Target, a bacterial transcriptional regulator involved in carbon catabolite control: MSVTIKDVAKEANVSPSTVSRVLSDSDKISEKTKRKVRKVMNELGYHINYNARVLVQKSTKTIGIVMKHSATHSWHNPFFPEVLRGISTYCHKLDYSISLTTGESEESIYKEVVKMVHGKRIDGIIVLYSKKDDKVVPFLIEQQVPFVVIGKPMEHTNEIMYVDNDNVQAGKEAAEFLIDLGHEEIGFIGDNPDFQVIQDRMNGFKEALLSNDLFYRDEYIKYVDDNNNRKIVTELFNQEITPTALVISSDIQAIGILKLLHEIGYRVPDDISIVTFNKTFITELSIPSLTTVNTQTYQLGYESSRCLIELINEPEMFKRSVIIPTVIEVNDSHQKVLKV

Starting design, a 93-residue minibinder: GKDEEIRFFQRVMRRIVSYALLFIEAFMKEFSDDDDVNKELRELFGEFLSKAKKLLKRFKENIEGDREFRYELIRLYFRAMQKLEEILRRRRR

Structure prediction before any mutation:
Amino acid sequence: MSVTIKDVAKEANVSPSTVSRVLSDSDKISEKTKRKVRKVMNELGYHINYNARVLVQKSTKTIGIVMKHSATHSWHNPFFPEVLRGISTYCHKLDYSISLTTGESEESIYKEVVKMVHGKRIDGIIVLYSKKDDKVVPFLIEQQVPFVVIGKPMEHTNEIMYVDNDNVQAGKEAAEFLIDLGHEEIGFIGDNPDFQVIQDRMNGFKEALLSNDLFYRDEYIKYVDDNNNRKIVTELFNQEITPTALVISSDIQAIGILKLLHEIGYRVPDDISIVTFNKTFITELSIPSLTTVNTQTYQLGYESSRCLIELINEPEMFKRSVIIPTVIEVNDSHQKVLKV
Amino acid sequence: GKDEEIRFFQRVMRRIVSYALLFIEAFMKEFSDDDDVNKELRELFGEFLSKAKKLLKRFKENIEGDREFRYELIRLYFRAMQKLEEILRRRRR
């Protein structure tokens, strides 16, 4: 059983509020009383709890993390725990705690953010996404809350500090990898086009095809969710000319697509080559293991927390972007086009 | 060979366990005054670790079952995340 503020107050013969004022080093308490209370704290083995410390100090030493909501719950995608690992590593160096949103909808997440800000429970916020018609970022700007976005903002780019990959370039490089293997019929599968990252990757994909004098085919550009995966995969491969390769926007989507391709009789890489975004344990465990665009997810998290804490300490600093490079990591899901 | 495959799965398992710990630590702090949530989180983590250890032991005993092991590990992760989500959903009300 740990020693409480009430235990210290009883032993020191002072009120619990006096103990709290000693913990905050209040000028309203004599040095004699501070020494007496601190001696009792040492004798009883009282240890300052971070939660109790927050109650007596204005700074929370807590960073709020705004999680992306989705139909499939972003928790399952290992991208998010990996970005949190990067954030936590830097925050731990500076004795910051993290607090995550848990809402299942955009509206509930927004309400959680409002509560965090108005309840003064956080010193700053990291938003893990950039999305069309977002309510969170405009609210944070209005309230003058220090924040960083992981993702290129759709609006107010000069007013927002953000960390991202160059997703246009990454989409281009993913497509060029397949083009260099001889593929000419290449499809793109994304999840939600309301997200800036998906549009940028698709635009880079398109640029690669056009720059290499290949056809950009609208029927090969698909956006899937949990409800339409099977229909869309069937449509892609029930055409006169079908793709020989796919660029897929996320590891979770790629695993689902692998399963569906197998069910309709296609083999990866023998019939269809795949390159997907995000290197995770899922892409390493898949059969075949997936060739990926490694977005360096740990570094995205690490740099976002560094930028945020700089902004907390210097609120008027110029807003800037930090671009983390991507790397194609070769595995077993691609092959050269065989001549016939 | 066999030793390289075992080291690979050990590395992957350690990464998955570290993700579970990260989430559990964050939510135990968030719900620090809710003993029922904290008990559920500890039970989830203990169950997850027990299943992960058993799975790795089975793989070491039958390395030729590599395909089944990969799918079982992926499913183990997703089931743990689903249970975490269910615990949190009950507490949001």

The site spans target helical residues from W75 to S88, the strand and loop from S97 to E104, and a patch from F281 to I287. The binder meets it with helices 1 and 3. All structures and binding outcomes here are computed, and none is measured. Each variant is compared with the template, the best design so far. Residues belong to the binder unless assigned to the target.

Variant 1, F23L, M81I and E85Q, ranks about level. In helix 1, L23 keeps target W75 but lets go of P81 and L84, while I81 in helix 3 adds contact with target W75. Q85 removes a like-charge pairing with target E104, although R89 loses its salt bridge there. Gains and losses may cancel.

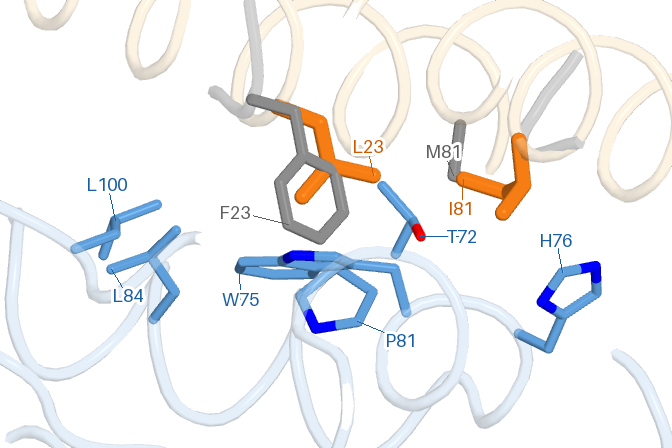
F23L and M81I near target W75, H76, P81 and L84, with old side chains gray, new ones orange and target residues blue. Here and below, any dashes link polar atoms that lie close in one sampled model; the description keeps to bonds found in a majority of the models.

With F8S, F27E and R70G, variant 2 falls far behind in the prediction. It cannot be placed reliably, so its contacts are unknown. In the template, F8 and R70 cover target L285, and F27 lies against target W75, L100 and T102. Small or charged replacements probably leave these surfaces poorly covered.

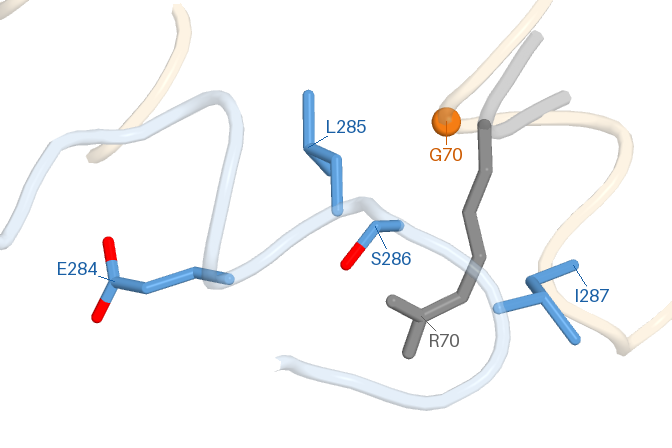
R70G, overlaid on the template pose, near target E284, L285, S286 and I287.

Variant 3 combines R11K, R67E, R70L and R92T and ranks far worse, again without a dependable binding position. The original arginines engage target E284, I287, L285 and T102, respectively. Removing positive charge near target E284 and E104 is one possible cause.

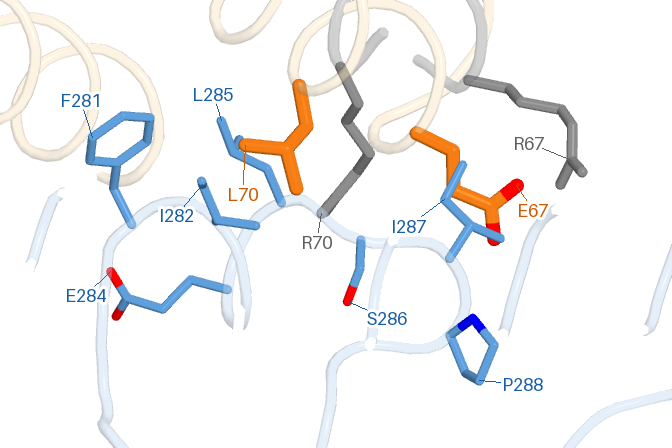
R70L and R67E, overlaid on the template pose, near target E284, L285 and I287.

I16V, L22V and R92N leave computed binding essentially unchanged in variant 4. V16 still reaches target F281, V22 still meets target L84 and R85, and N92 retains hydrogen bonding to target T102. Shorter side chains apparently suffice here.

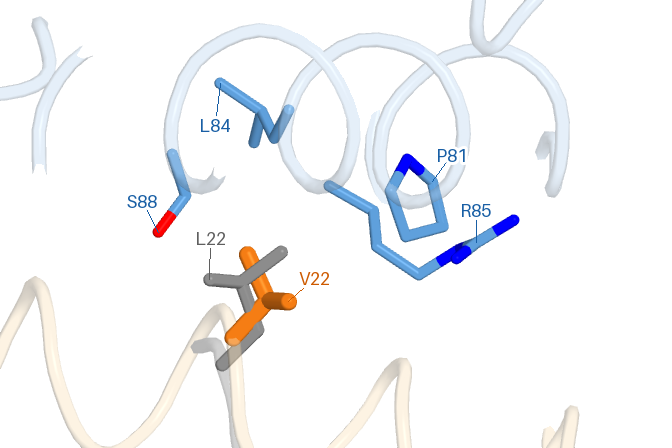
L22V beside target P81, L84, R85 and S88.

In variant 5, Y19R, E30D and R89N, the modelled interface deteriorates sharply. Y19 in helix 1 lies across target P81, E82 and F281. R19 forms a salt bridge with target E82, but gives up F281 and approaches the positive R85, plausibly a poor trade. D30 keeps the hydrogen bond to target S99, and N89 reduces the salt bridge with target E104 to a hydrogen bond.

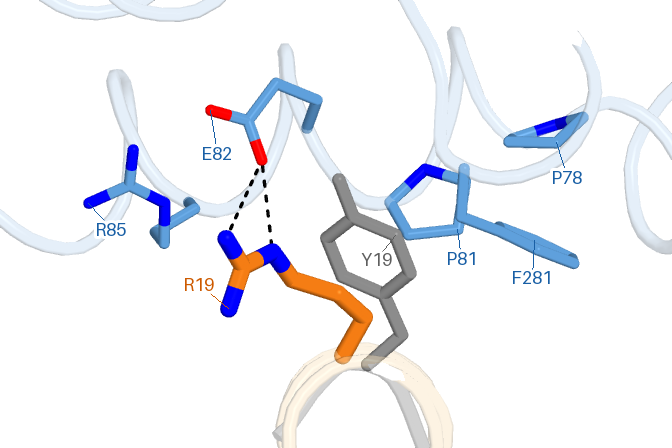
Y19R among target P81, E82, R85 and F281.

Variant 6, R11H, V12I, L22A and R92L, ranks far worse. The binder settles differently, with H11 no longer bridging to target E284, A22 missing target L84, and L92 unable to hydrogen-bond to target T102. The wider contact of I12, extending to target E284, does not appear to compensate.

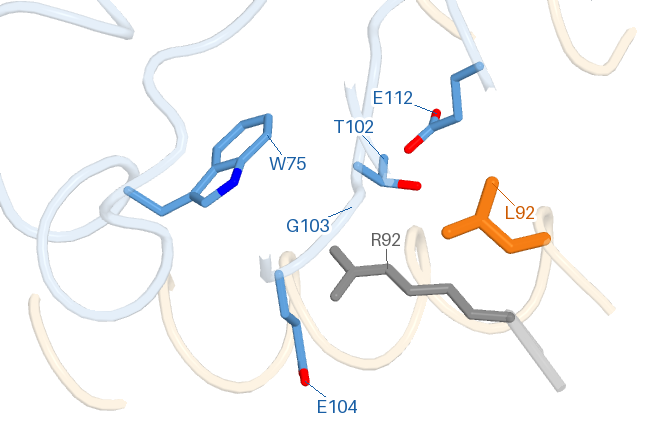
R92L near target T102, G103 and E104.

Computed binding goes down for variant 7, which carries Y19D, F59V, M81I and R92N. D19 pairs with target R85 but loses E82 and F281, and N92 only grazes target T102. Position 59, in helix 2, makes no lasting target contact. Because M81I and R92N each appeared in a level variant, suspicion falls on Y19D, though F59V could disturb the fold.

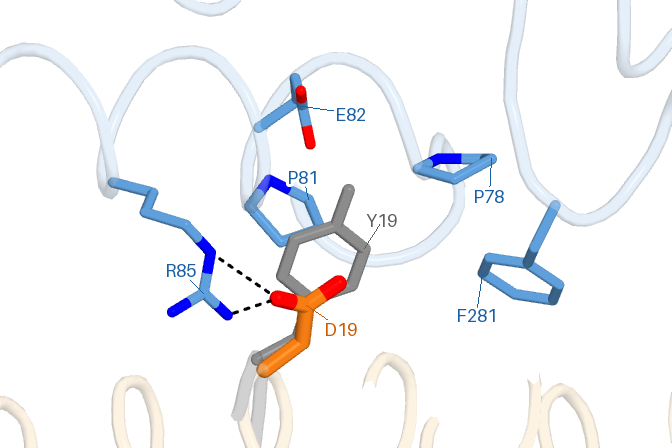
Y19D among target P81, E82, R85 and F281.

Variant 8, R15K, R67I and R92H, comes out about even. K15 drops both the salt bridge to target E82 and the likely repulsion from R85. I67 preserves contact with target I287, while H92 hydrogen-bonds to target T102 and the G103 backbone. None of the three positions seems to require arginine.

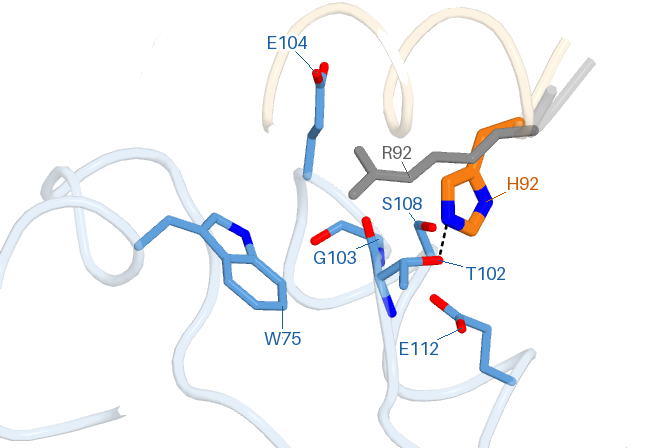
R92H near target T102, G103, E104 and E112.

F23P, E30D, E85D and R92L put variant 9 far behind in the prediction. In a displaced complex, P23 meets target R85 instead of W75, P81 and L84, and proline may also distort helix 1. D30 and L92 lose the hydrogen bonds to target S99 and T102, while D85 rests against target W75.

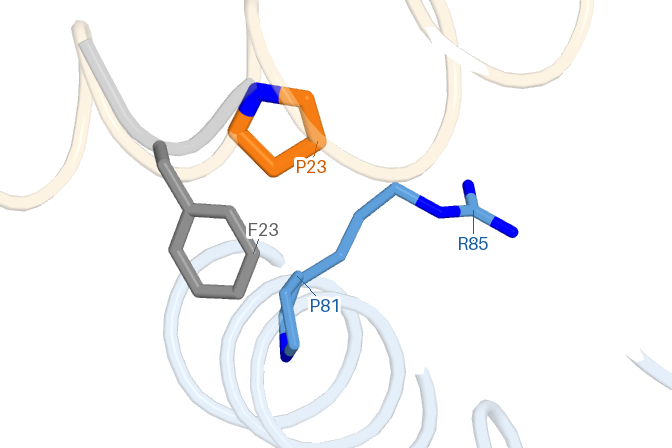
F23P beside target P81 and R85, with the old binder overlaid on the new pose.

Variant 10, R11E, L22K, Q82Y and E85M, ranks far worse and yields no trustworthy arrangement. Judging from the template, E11 would face target E284 and K22 would face target R85, both like-charge pairings. The effects of Y82 and M85, near target H76 and E104, cannot be separated from these.

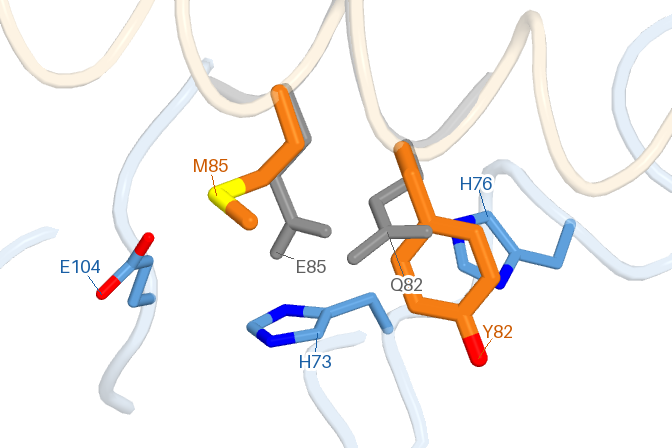
E85M and Q82Y, overlaid on the template pose, near target H73, H76 and E104.

Computed binding drops steeply with Y19I, R70H and Y77F in variant 11, whose placement is uncertain. The substitutions remove the groups that hydrogen-bond to target E82 and to the target backbone at E284, L285 and H76. Y19I also takes a ring away from target P81 and F281. Any of these could contribute.

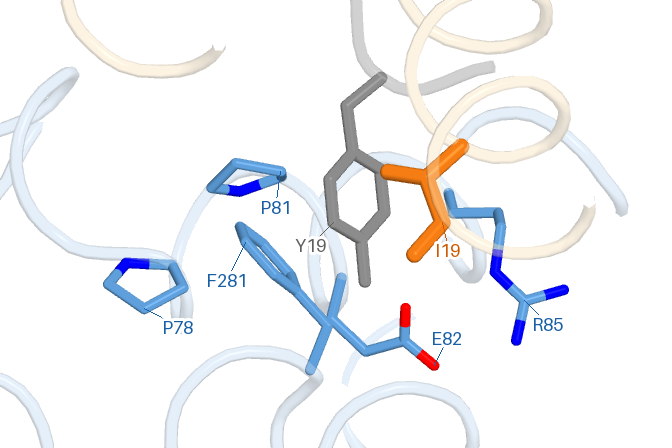
Y19I with target P81, E82, R85 and F281.

Variant 12, F9Y, A26I and M28L, comes out ahead in the prediction and becomes the template. In helix 1, A26 hardly reaches target L100, whereas the larger, hydrophobic I26 rests against it. Y9 keeps contact with target L285, and L28 stays clear of the target. Better filling at position 26 is a plausible but unisolated explanation, since R70 and F78 also gain hydrogen bonds to target S286 and H76.

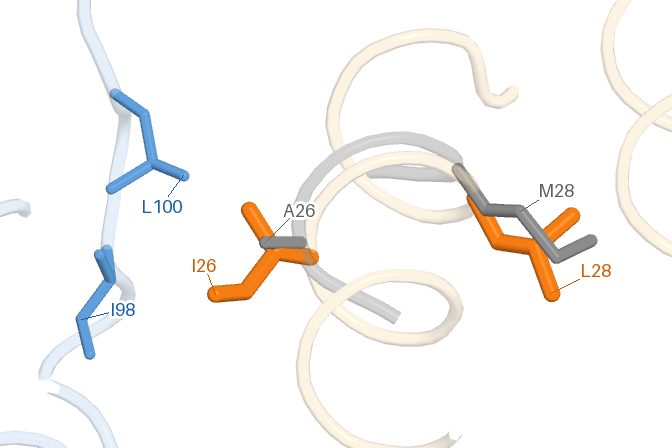
A26I and M28L with target I98 and L100.

V12I, F27W, L73Y and Y77F make variant 13 rank far worse. W27 holds target W75 but loses L100 and T102, and E30 parts from target S99. F77 touches more of the target but lacks the hydroxyl that bonds to its W75 backbone. I12 and Y73 remain against target L285. The added bulk may fit poorly.

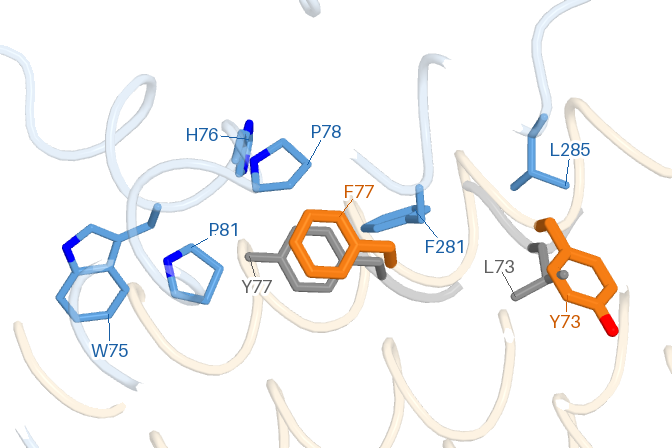
Y77F and L73Y near target W75, H76, F281 and L285.

The modelled interface deteriorates in variant 14, R11L, Y19W and E85D. W19 keeps the tyrosine's contacts and adds target P78 and R85, so its contacts do not explain the decline. L11 gives up target E284, although R15 takes over that salt bridge at the expense of target E82. D85 only brushes target W75, and V12 loses target L285.

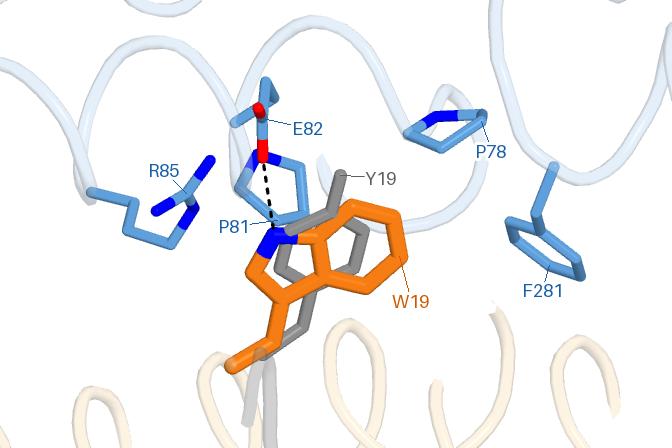
Y19W among target P78, P81, E82, R85 and F281.

Variant 15, Y19H, F23L, F78L and E85L, finishes far behind in the prediction. H19 keeps the hydrogen bond to target E82, and L85 finds target W75. However, L23 loses target P81 and L100, L78 loses target I252 and I282, and hydrogen bonds to target S97 and S99 disappear. Shrinking several aromatic side chains together probably loosens the fit.

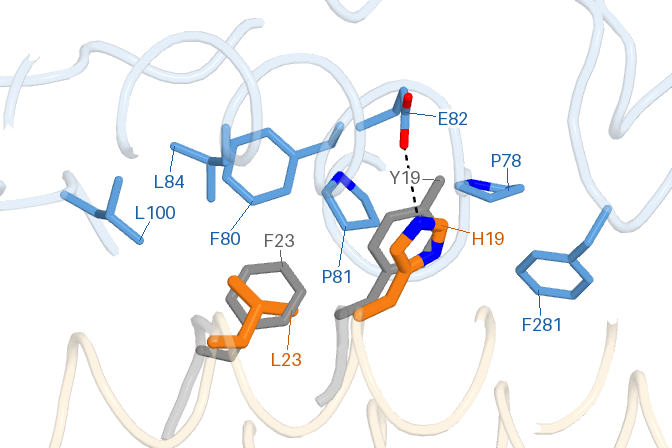
Y19H and F23L near target P81, E82, L84 and F281.

With Y9E, K29I, L73H and Y77M, computed binding goes far down, and variant 16 has no reliable placement. E9 and H73 would bring polar groups to hydrophobic target L285. I29 and M77 cannot make the side-chain hydrogen bonds to target S97 and the W75 backbone. Their separate effects are unknown.

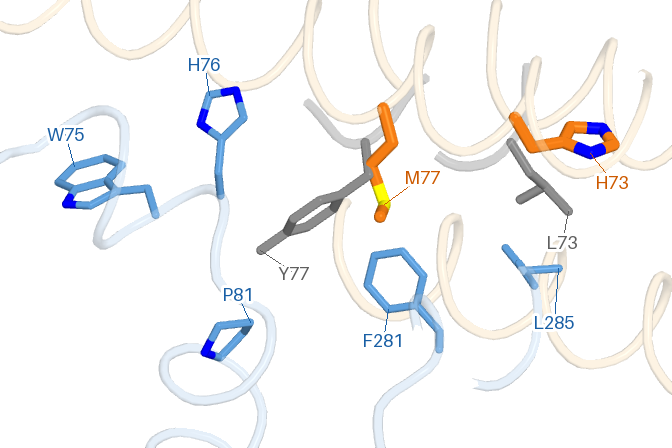
Y77M and L73H, overlaid on the template pose, near target W75, H76, F281 and L285.

Variant 17, F23Y, E25R, E30Q and R70K, ranks better and is carried forward. Y23 adds target W75 to its contacts with P81, L84 and L100. Q30 keeps target S99 and gains a hydrogen bond to the L100 backbone, while R25 has no persistent target partner. K70 stays against target L285 and I287 without arginine's backbone hydrogen bonds, which therefore seem dispensable. The gain may arise at positions 23 and 30, though neither is tested alone.

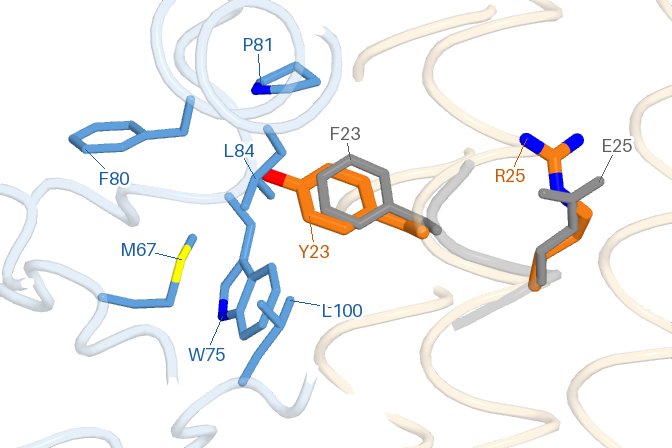
F23Y and E25R with target W75, P81, L84 and L100.

Variant 17 is the best design overall. It carries F9Y, F23Y, E25R, A26I, M28L, E30Q and R70K, ranks far better than the start and has a confidently predicted interface.

Final design: GKDEEIRFYQRVMRRIVSYALLYIRIFLKQFSDDDDVNKELRELFGEFLSKAKKLLKRFKENIEGDREFKYELIRLYFRAMQKLEEILRRRRR

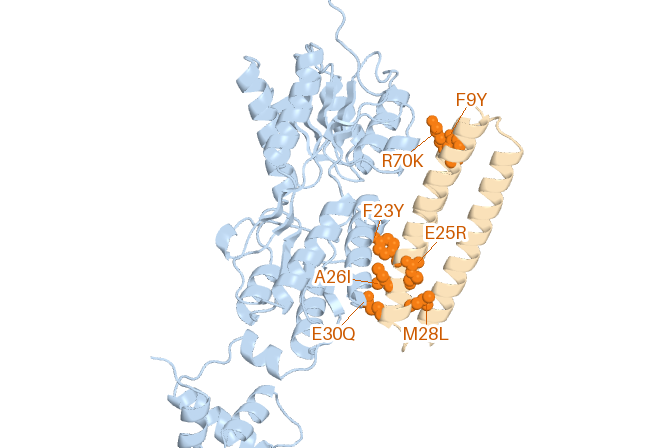
The final complex, with the target pale blue, the binder pale orange and side chains that differ from the start as orange spheres.

The predictions favor an aromatic core, with Y19 against target P81, E82 and F281, Y23 and F27 against target W75 and L100, and Y77 and F78 around target H76. They favor isoleucine at position 26 beside target L100, and nonpolar surface from positions 8, 9, 12, 73 and 74 over target L285. At the edges they favor R11 facing target E284, a long positive side chain at 70, and hydrogen-bonding side chains at 29, 30 and 92 for target S97, S99 and T102. Positions 15, 16, 67 and 81 appear more tolerant.

Because substitutions always came in groups, these preferences are inferences. The predictions argue against replacing Y19 or Y77, introducing proline into helix 1, placing like charges beside target E284 or R85, and putting small polar or charged residues on the hydrophobic patches.